# Antibody Fv variants against ribosomal protein uL23

Target, large ribosomal subunit protein uL23 from Candidatus Ryanbacteria: MAQQKTISADTKDGIILRRPVISEKATRLSETGTYTFFVSERANKIMIRRAVAARFSVEVLNVRVVCTPYKKVRRGRLTGWNGGYKKAFVTIRPDQKIELA

Starting Fv, with heavy and light chains each numbered sequentially: VH: EVQLVESGGVLVKPGGSLKLSCAASGFTFSSYQMSWVRQTPEKRLEWVATIMQYGSQKYYTDDVKGRFTVSRDNARNNLFLQMSHLRSEDTGIYYCSRYDNARDRNFWGRGTTLTVSS VL: DIQMTQSPTSLSVSVGETVTITCRISENVDDFFAWYQQKEGKSPQLLVYAATNLEDGVPSRFSGSGSGTQYSLKINSLQSEDFGNYYCQHYIYFPYTFGGGTKVEIK

Here is the predicted structure of the unmutated complex.
Amino acid sequence: MAQQKTISADTKDGIILRRPVISEKATRLSETGTYTFFVSERANKIMIRRAVAARFSVEVLNVRVVCTPYKKVRRGRLTGWNGGYKKAFVTIRPDQKIELA
Amino acid sequence: EVQLVESGGVLVKPGGSLKLSCAASGFTFSSYQMSWVRQTPEKRLEWVATIMQYGSQKYYTDDVKGRFTVSRDNARNNLFLQMSHLRSEDTGIYYCSRYDNARDRNFWGRGTTLTVSS
Amino acid sequence: DIQMTQSPTSLSVSVGETVTITCRISENVDDFFAWYQQKEGKSPQLLVYAATNLEDGVPSRFSGSGSGTQYSLKINSLQSEDFGNYYCQHYIYFPYTFGGGTKVEIK
């Protein structure tokens, strides 16, 4: 997960949708109109809805957000952190489609 | 062929109100987000408003929020911009535009000219 | 708001010259980016969409390039019908914003 220097209350982070999630689960969800994205850690449902509408010209029915915190990991005697991330599940109208490739 | 024809632009005094219209043809109107874009006398282009396909979700540039309302009639293929509390900086050519997500294409009408002057 | 800085502001060039117009952007727009041409008295007309794709009917002497925060429009062997105003635009997030324009005049 990329570090964001503007994560606080700063509104200068214009990139809300980072990249699509590529997985078997994400592909299956897209067949029913739900699309999965990695999003900015500062993003909320309102920002995500607005960003998807602007970028893909679709009407968003629902946004669900899941956060995965950083995990402590070990490598020998050293400890570090496995990256955290934020994912959004964005459901659009059934007669619409987002092309991600 | 895609056609977008704007109308309603006239001279209006500051503080006045006006409704612009855009008649659409040659495509399935209800399938597209529609936008208003204006061009200032200095030739700058400014996005004004977007309305999503079903008409319930609307987005505005900050300086028109609370003064402008975008709407659409999908049965009659019309896009509208209701404007109130008009200011001299609202002067310009107002274009209706269609967004084509698959090809990233905007089709623009010929524009209608609004002048806000005392 | 994503700021679009378009350069140069104007060009005075001869027919047959090659012209490059550049748009620098305050944020990554991930190729959600277009170029428009506007001739006197006309509405803007799409030239390039998705950064590099030519719109149907646009001559092959036009080409778009770039990625991320910097994009360019190139006109090879400029023709007399190419003079006018050129604008870049992003459409990744609201508000959609445009460059300030480049006026291309025949010398």

All structures here are computer models, and every effect on binding is predicted from them rather than measured.

## 1. Light F32Y

Light F32Y is predicted to improve binding over the starting design. This CDR-L1 position lies against target R55 with either aromatic residue. Tyrosine keeps the ring and adds a hydroxyl, which may suit the polar surroundings of an arginine, but it makes no new contact that explains the gain. The variant becomes the running best.

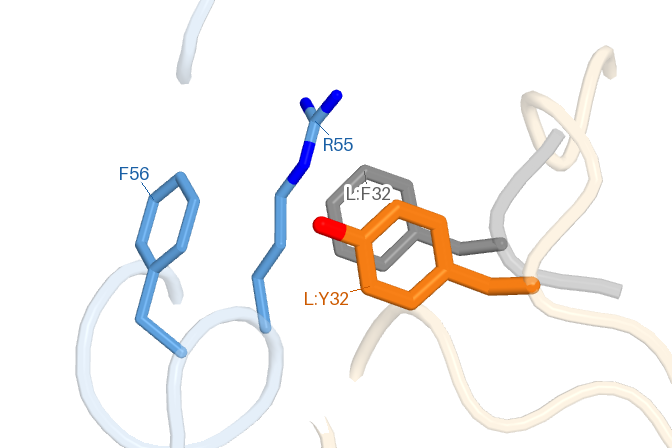
Light F32Y beside target R55 and F56, with the old side chain in gray, the new one in orange and target residues in blue. Only one of the repeated predictions is pictured each time, with dashes for its possible hydrogen bonds; the text goes by what most predictions agree on, which may be fewer bonds.

## 2. Heavy S56E + heavy N101L + light I92V + light F94L

Predicted affinity decreases sharply with heavy S56E + heavy N101L + light I92V + light F94L. In the running best, heavy S56 hydrogen-bonds to target E59, and heavy N101 to the backbone of target A54 and R55. Light I92 contacts target R55, while light F94 rests against target R50 and A54.

The variant has no reliable docked structure. A glutamate near target E59 could be repelled, and leucine lacks the hydrogen-bonding side chain of asparagine, but no single replacement can be blamed.

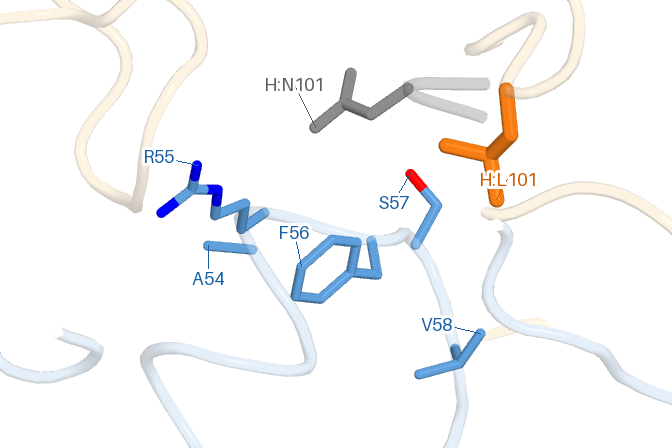
Heavy N101L near target A54, R55, F56, S57 and V58, with the variant overlaid on the earlier design's pose.

## 3. Light F94Y

Light F94Y is strongly disfavored by the calculation. The original CDR-L3 phenylalanine lies against R50 and A54 on a target helix, and with tyrosine the complex can no longer be modelled with confidence. Since only a hydroxyl is added, the site may lack room for it or a partner to bond with. The same replacement that is favored at light 32 thus fares very differently here.

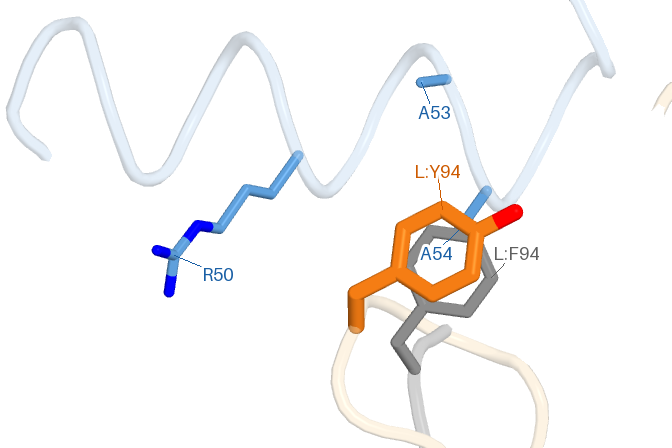
Light F94Y with target R50, A53 and A54.

## 4. Heavy Q33H + heavy N101E + light E27D + light F94E

The combination heavy Q33H + heavy N101E + light E27D + light F94E is expected to reduce affinity greatly. Beforehand, heavy Q33 touches target S57 and light E27 touches target K12, while heavy N101 and light F94 engage the helix around target A54.

No dependable pose emerges for the variant. Glutamate cannot donate hydrogen bonds to backbone carbonyls as asparagine can, and at light 94 it exchanges a nonpolar ring for a charge. Either could contribute, although the effects are not separated.

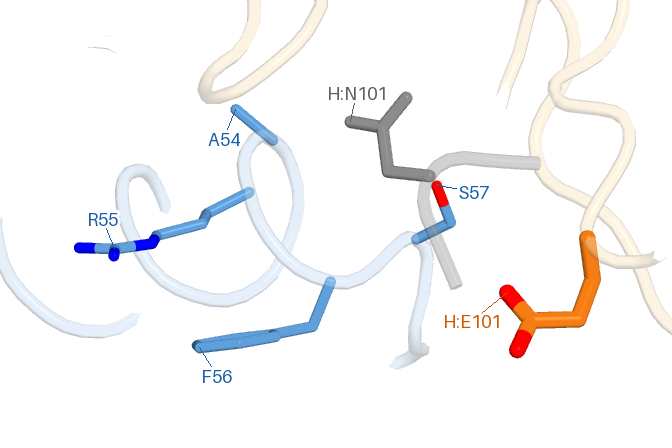
Heavy N101E near target A54, R55, F56 and S57, with the variant superimposed on the earlier design's pose.

## 5. Heavy Q53P

Heavy Q53P underperforms the running best in silico. The CDR-H2 glutamine hydrogen-bonds to target Q96 and the backbone of target S57, and its own backbone bonds to target E59. Proline, with neither a polar side chain nor a backbone NH, simply leans on target S57.

Heavy G55 gains a backbone hydrogen bond to target E59, and heavy Q33 gains a bond to the backbone of target A54. However, light D30 and light I92 lose their hold on target R55. The losses apparently outweigh the gains.

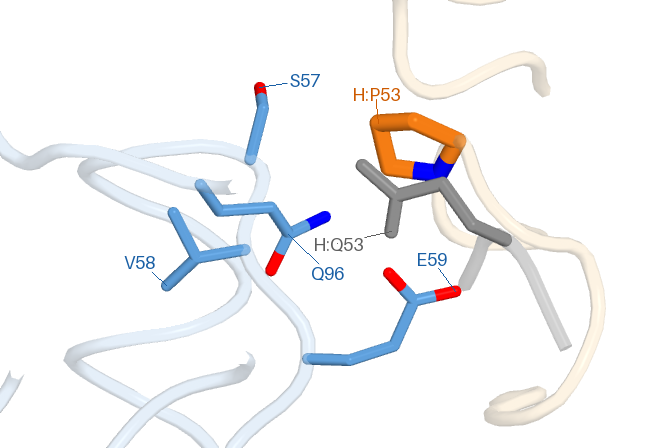
Heavy Q53P with target S57, V58, E59 and Q96.

## 6. Heavy Q33H + heavy Q57D + light E27Q + light F94L

With heavy Q33H + heavy Q57D + light E27Q + light F94L, predicted affinity falls steeply. Heavy Q57 originally lies along target E59 and hydrogen-bonds to the backbone of target V60. The other three positions contact target S57, K12 and R50/A54, respectively.

The placement of the variant is too uncertain to assign new contacts. It again removes the light F94 ring, but this is only one of several possible causes.

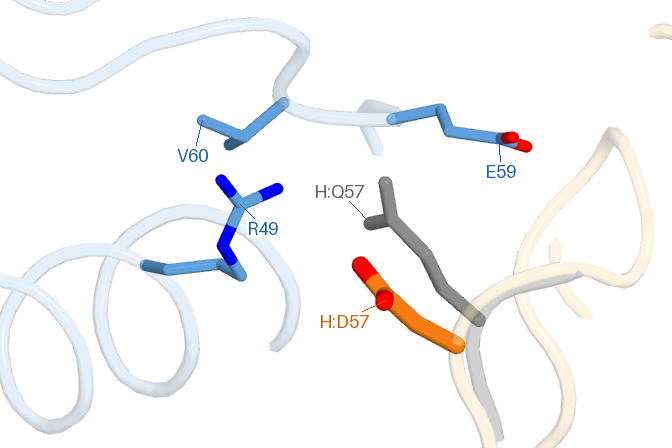
Heavy Q57D near target R49, E59 and V60, with the variant placed on the earlier design's pose.

## 7. Heavy Q57D

Taken alone, heavy Q57D is predicted to impair binding severely. The local contacts do not explain this: aspartate keeps those with target E59 and V60, and adds a salt bridge to target R49 and a backbone hydrogen bond to target E59.

Across the interface, light D30 and light I92 release target R55, while CDR-L1 gains contacts with target I15 and R42. That rearrangement, or an acid placed beside target E59, may account for the cost. A new salt bridge does not by itself ensure a better prediction.

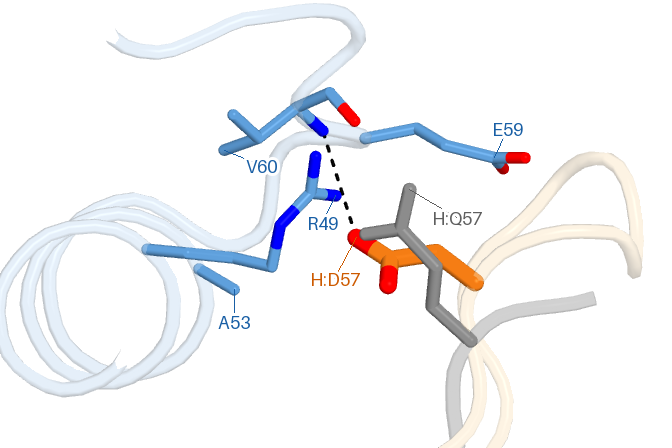
Heavy Q57D with target R49, A53, E59 and V60.

## 8. Heavy Q53P + heavy A102K + light D30G + light Y93D

Predicted affinity increases with heavy Q53P + heavy A102K + light D30G + light Y93D. Heavy A102 in CDR-H3 has no consistent partner, whereas lysine reaches target E99 and forms a salt bridge. Light Y93 in CDR-L3 contacts target L17, A51 and R55; the aspartate instead sits against target R50 and A51 and pairs with the charge of R50. Light G30 gives up the salt bridge to target R55 and only grazes target I15. Heavy P53 again trades hydrogen bonds for contact with target S57.

The pose shifts, and heavy Q33 now hydrogen-bonds to the backbone of target A53 and A54. The new charge pairs plausibly help offset the lost bonds, but none of the replacements is shown to be beneficial alone, and the proline is disfavored by itself. All four are carried forward in the new running best.

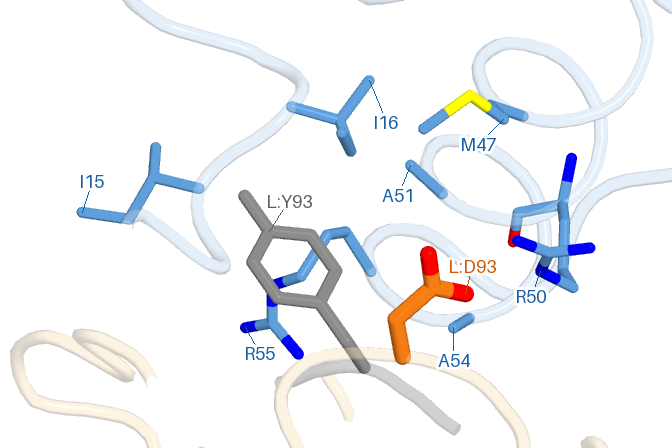
Light Y93D with target I15, I16, M47, R50, A51, A54 and R55.

## 9. Heavy Y54W + light N28H + light Y32R + light Y96D

The calculation heavily disfavors heavy Y54W + light N28H + light Y32R + light Y96D. Heavy Y54 hydrogen-bonds to target E59 and D95 and contacts target R93, whereas tryptophan lies along target S57 to E59 without those bonds. Light H28 keeps backbone pairing with target K12 and G14 but loses the asparagine's bond to target D13.

Light R32 brings a positive charge close to target R55, and light D96 loses the tyrosine's faint contact with target A54. Repulsion and lost hydrogen bonds probably both contribute, in unknown shares.

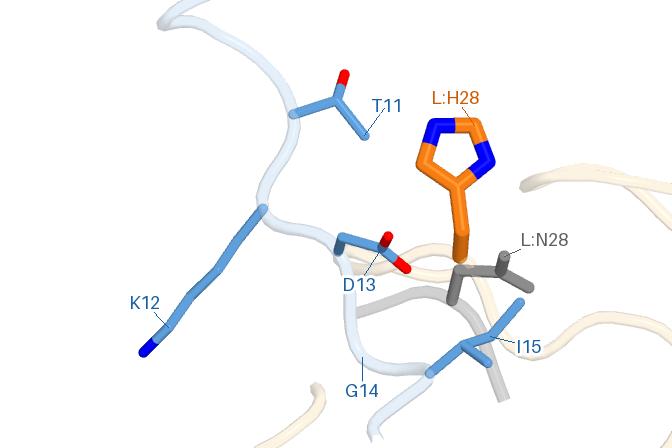
Light N28H with target T11, K12, D13, G14 and I15.

## 10. Heavy N101S

Heavy N101S leaves predicted affinity essentially unchanged. In the shifted pose, this CDR-H3 asparagine only rests against target F56, and serine does the same. Heavy S56 regains a hydrogen bond to target E59 without evident benefit. The amide appears dispensable in this pose, and the running best retains asparagine.

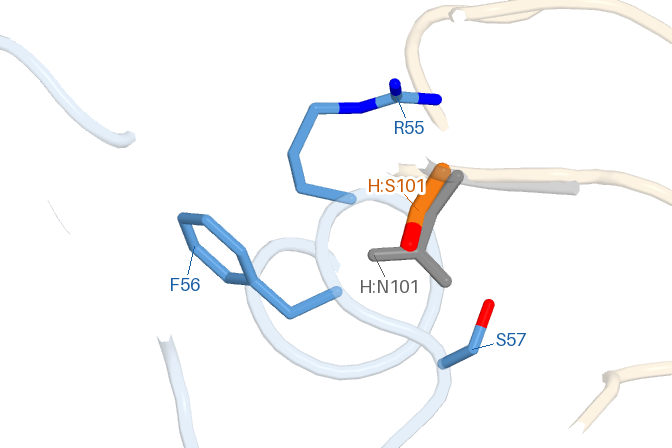
Heavy N101S with target R55, F56 and S57.

## 11. Heavy Y59K + heavy N101G + heavy D104N + light Y32P

Heavy Y59K + heavy N101G + heavy D104N + light Y32P underperforms by a wide margin in silico. In the running best, heavy Y59 covers target R50 and A53, and heavy N101 touches target F56. Target R55 forms a salt bridge with heavy D104 and lies against light Y32.

The variant cannot be docked reliably. It removes both an acid and a ring from target R55 and could put a positive charge near target R50. These are plausible liabilities, though none is tested separately.

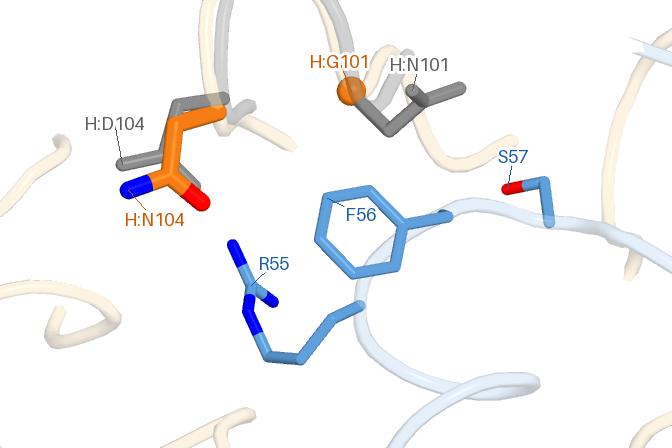
Heavy N101G and heavy D104N near target R55, F56 and S57, with the variant overlaid on the earlier design's pose.

## 12. Light N28E

Light N28E is expected to reduce affinity. This CDR-L1 asparagine holds a loop near the target's N-terminus, pairing backbone to backbone with K12 and G14 and hydrogen-bonding to D13. Glutamate retains only a marginal contact with target I15, perhaps because its charge is repelled by target D13. Heavy Q33 also loses its bonds to target A53 and A54, so the disturbance extends beyond the loop.

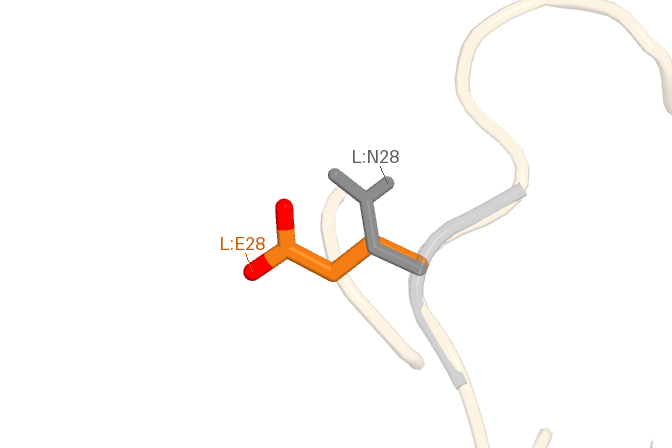
Light N28E, with the old binder superimposed on the new pose and no target residue close enough to be drawn.

## 13. Light I92S

Predicted affinity decreases with light I92S. The CDR-L3 isoleucine makes a nonpolar contact with target I15, which serine exchanges for backbone and side-chain hydrogen bonds to target R55. Heavy Q33 again loses its bonds to target A53 and A54, and heavy P53 leaves target S57. Hydrophobic contact at this position seems to be worth more than the added polar bonds.

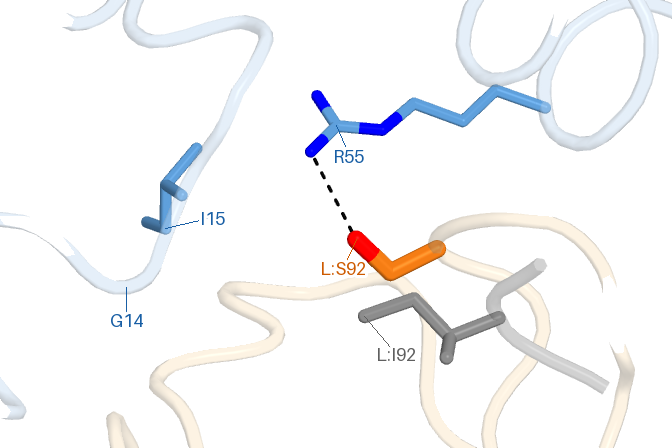
Light I92S with target G14, I15 and R55.

## 14. Heavy P53I

Heavy P53I is predicted to impair binding substantially. Proline sits against target S57, whereas isoleucine only brushes target E59 and Q96. Neighboring heavy Y54 loses its backbone bond to target E59, and heavy Q33 loses its bonds to target A53 and A54. The branched side chain may distort CDR-H2 while offering none of the hydrogen bonds that glutamine makes here.

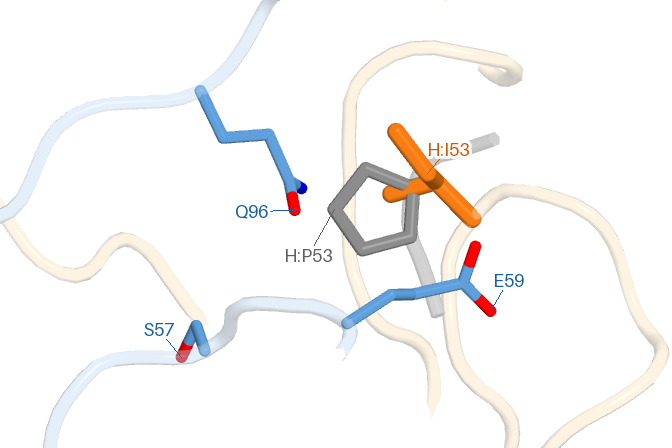
Heavy P53I with target S57, E59 and Q96.

## 15. Light I92L

Light I92L performs about as well as the running best in silico. Leucine preserves the contact with target I15, extends to target G14 and forms a backbone hydrogen bond to target R55. Light E27 gains a salt bridge to target K12, while light N28 loses touch with target I15. Together with the serine result, this suggests that a sizeable aliphatic side chain matters more than its exact branching. Isoleucine is kept.

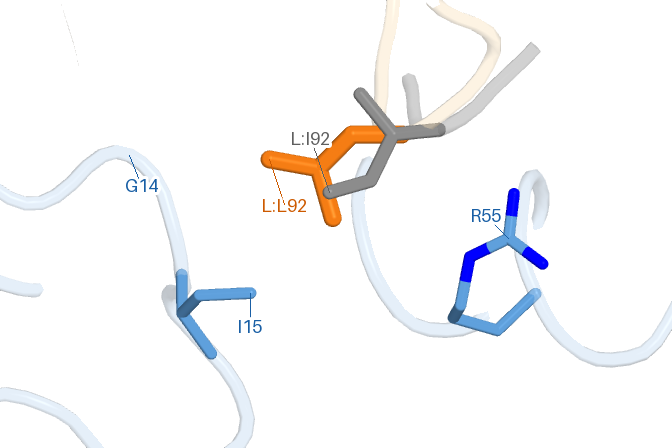
Light I92L with target G14, I15 and R55.

## 16. Heavy M52Y + heavy Y59V + light N28D + light F94E

A large drop in predicted affinity follows heavy M52Y + heavy Y59V + light N28D + light F94E. Heavy M52 originally spans target A53, S57 and E59, and heavy Y59 and light F94 both lie against the target R50 helix. Light N28 holds the loop around target D13.

No trustworthy pose is obtained. Removing two rings from the helix and placing an acid near target D13 could each be costly, as could the bulkier residue at heavy 52, but the combination does not distinguish them.

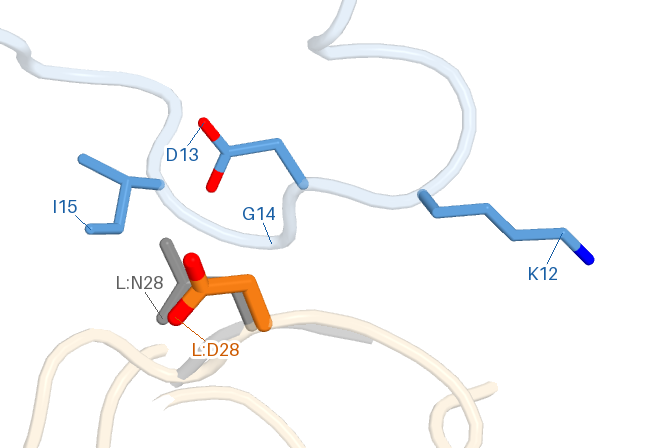
Light N28D near target K12, D13, G14 and I15, with the variant placed on the earlier design's pose.

## 17. Light Y91W

Light Y91W is disfavored by the calculation. The CDR-L3 tyrosine has only a slight contact with target R55, and tryptophan merely skims target A54 and R55. Although heavy Y99, light E27 and light I92 gain contacts, heavy Q33 loses its bonds to target A53 and A54, and heavy P53 leaves target S57. The larger ring may displace its neighbors without adding much contact itself.

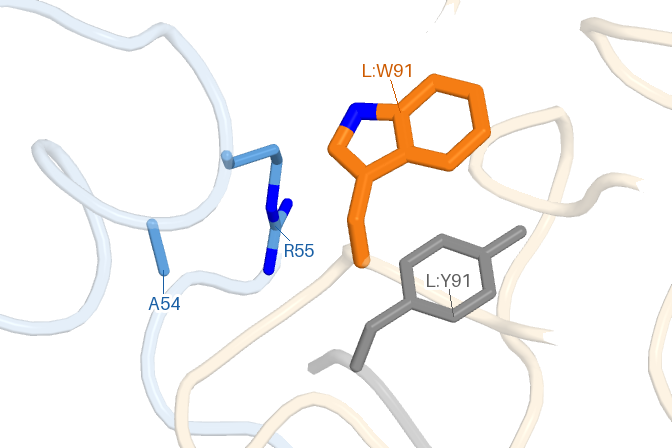
Light Y91W with target A54 and R55.

## The best design and what the predictions favor

The overall best is variant 8, which carries light F32Y + heavy Q53P + heavy A102K + light D30G + light Y93D. Its interface is modelled with confidence, and its predicted affinity is far higher than that of the starting design.

Final sequence: VH: EVQLVESGGVLVKPGGSLKLSCAASGFTFSSYQMSWVRQTPEKRLEWVATIMPYGSQKYYTDDVKGRFTVSRDNARNNLFLQMSHLRSEDTGIYYCSRYDNKRDRNFWGRGTTLTVSS VL: DIQMTQSPTSLSVSVGETVTITCRISENVGDYFAWYQQKEGKSPQLLVYAATNLEDGVPSRFSGSGSGTQYSLKINSLQSEDFGNYYCQHYIDFPYTFGGGTKVEIK

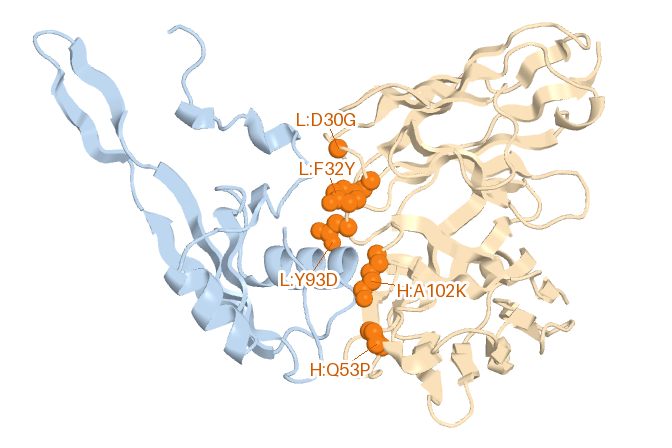
The whole final complex, with the target in pale blue, the binder in pale orange and side chains that differ from the start as orange spheres.

The modelled interface centers on target R50 to E59. The predictions favor phenylalanine at light 94 against target R50 and A54, and tyrosine over phenylalanine at light 32 against target R55. Heavy M52 and Y59 add packing along this stretch. Heavy Q33 bonds to the backbone of target A53 and A54, and several disfavored variants lose those bonds. Heavy P53 is favored only as part of a combination, while heavy 101 accepts asparagine or serine.

Around this center, the best design pairs light D93 with target R50, heavy D104 with target R55 and heavy K102 with target E99, although their individual contributions are not isolated. At the target's N-terminal loop, the predictions favor asparagine at light 28 and isoleucine or leucine at light 92.

The calculation argues against tyrosine at light 94, acids at heavy 57 or light 28, isoleucine at heavy 53, serine at light 92 and tryptophan at light 91. Overall, it favors designs that keep the helix packing and backbone hydrogen bonds intact over those that gain a local contact at their expense.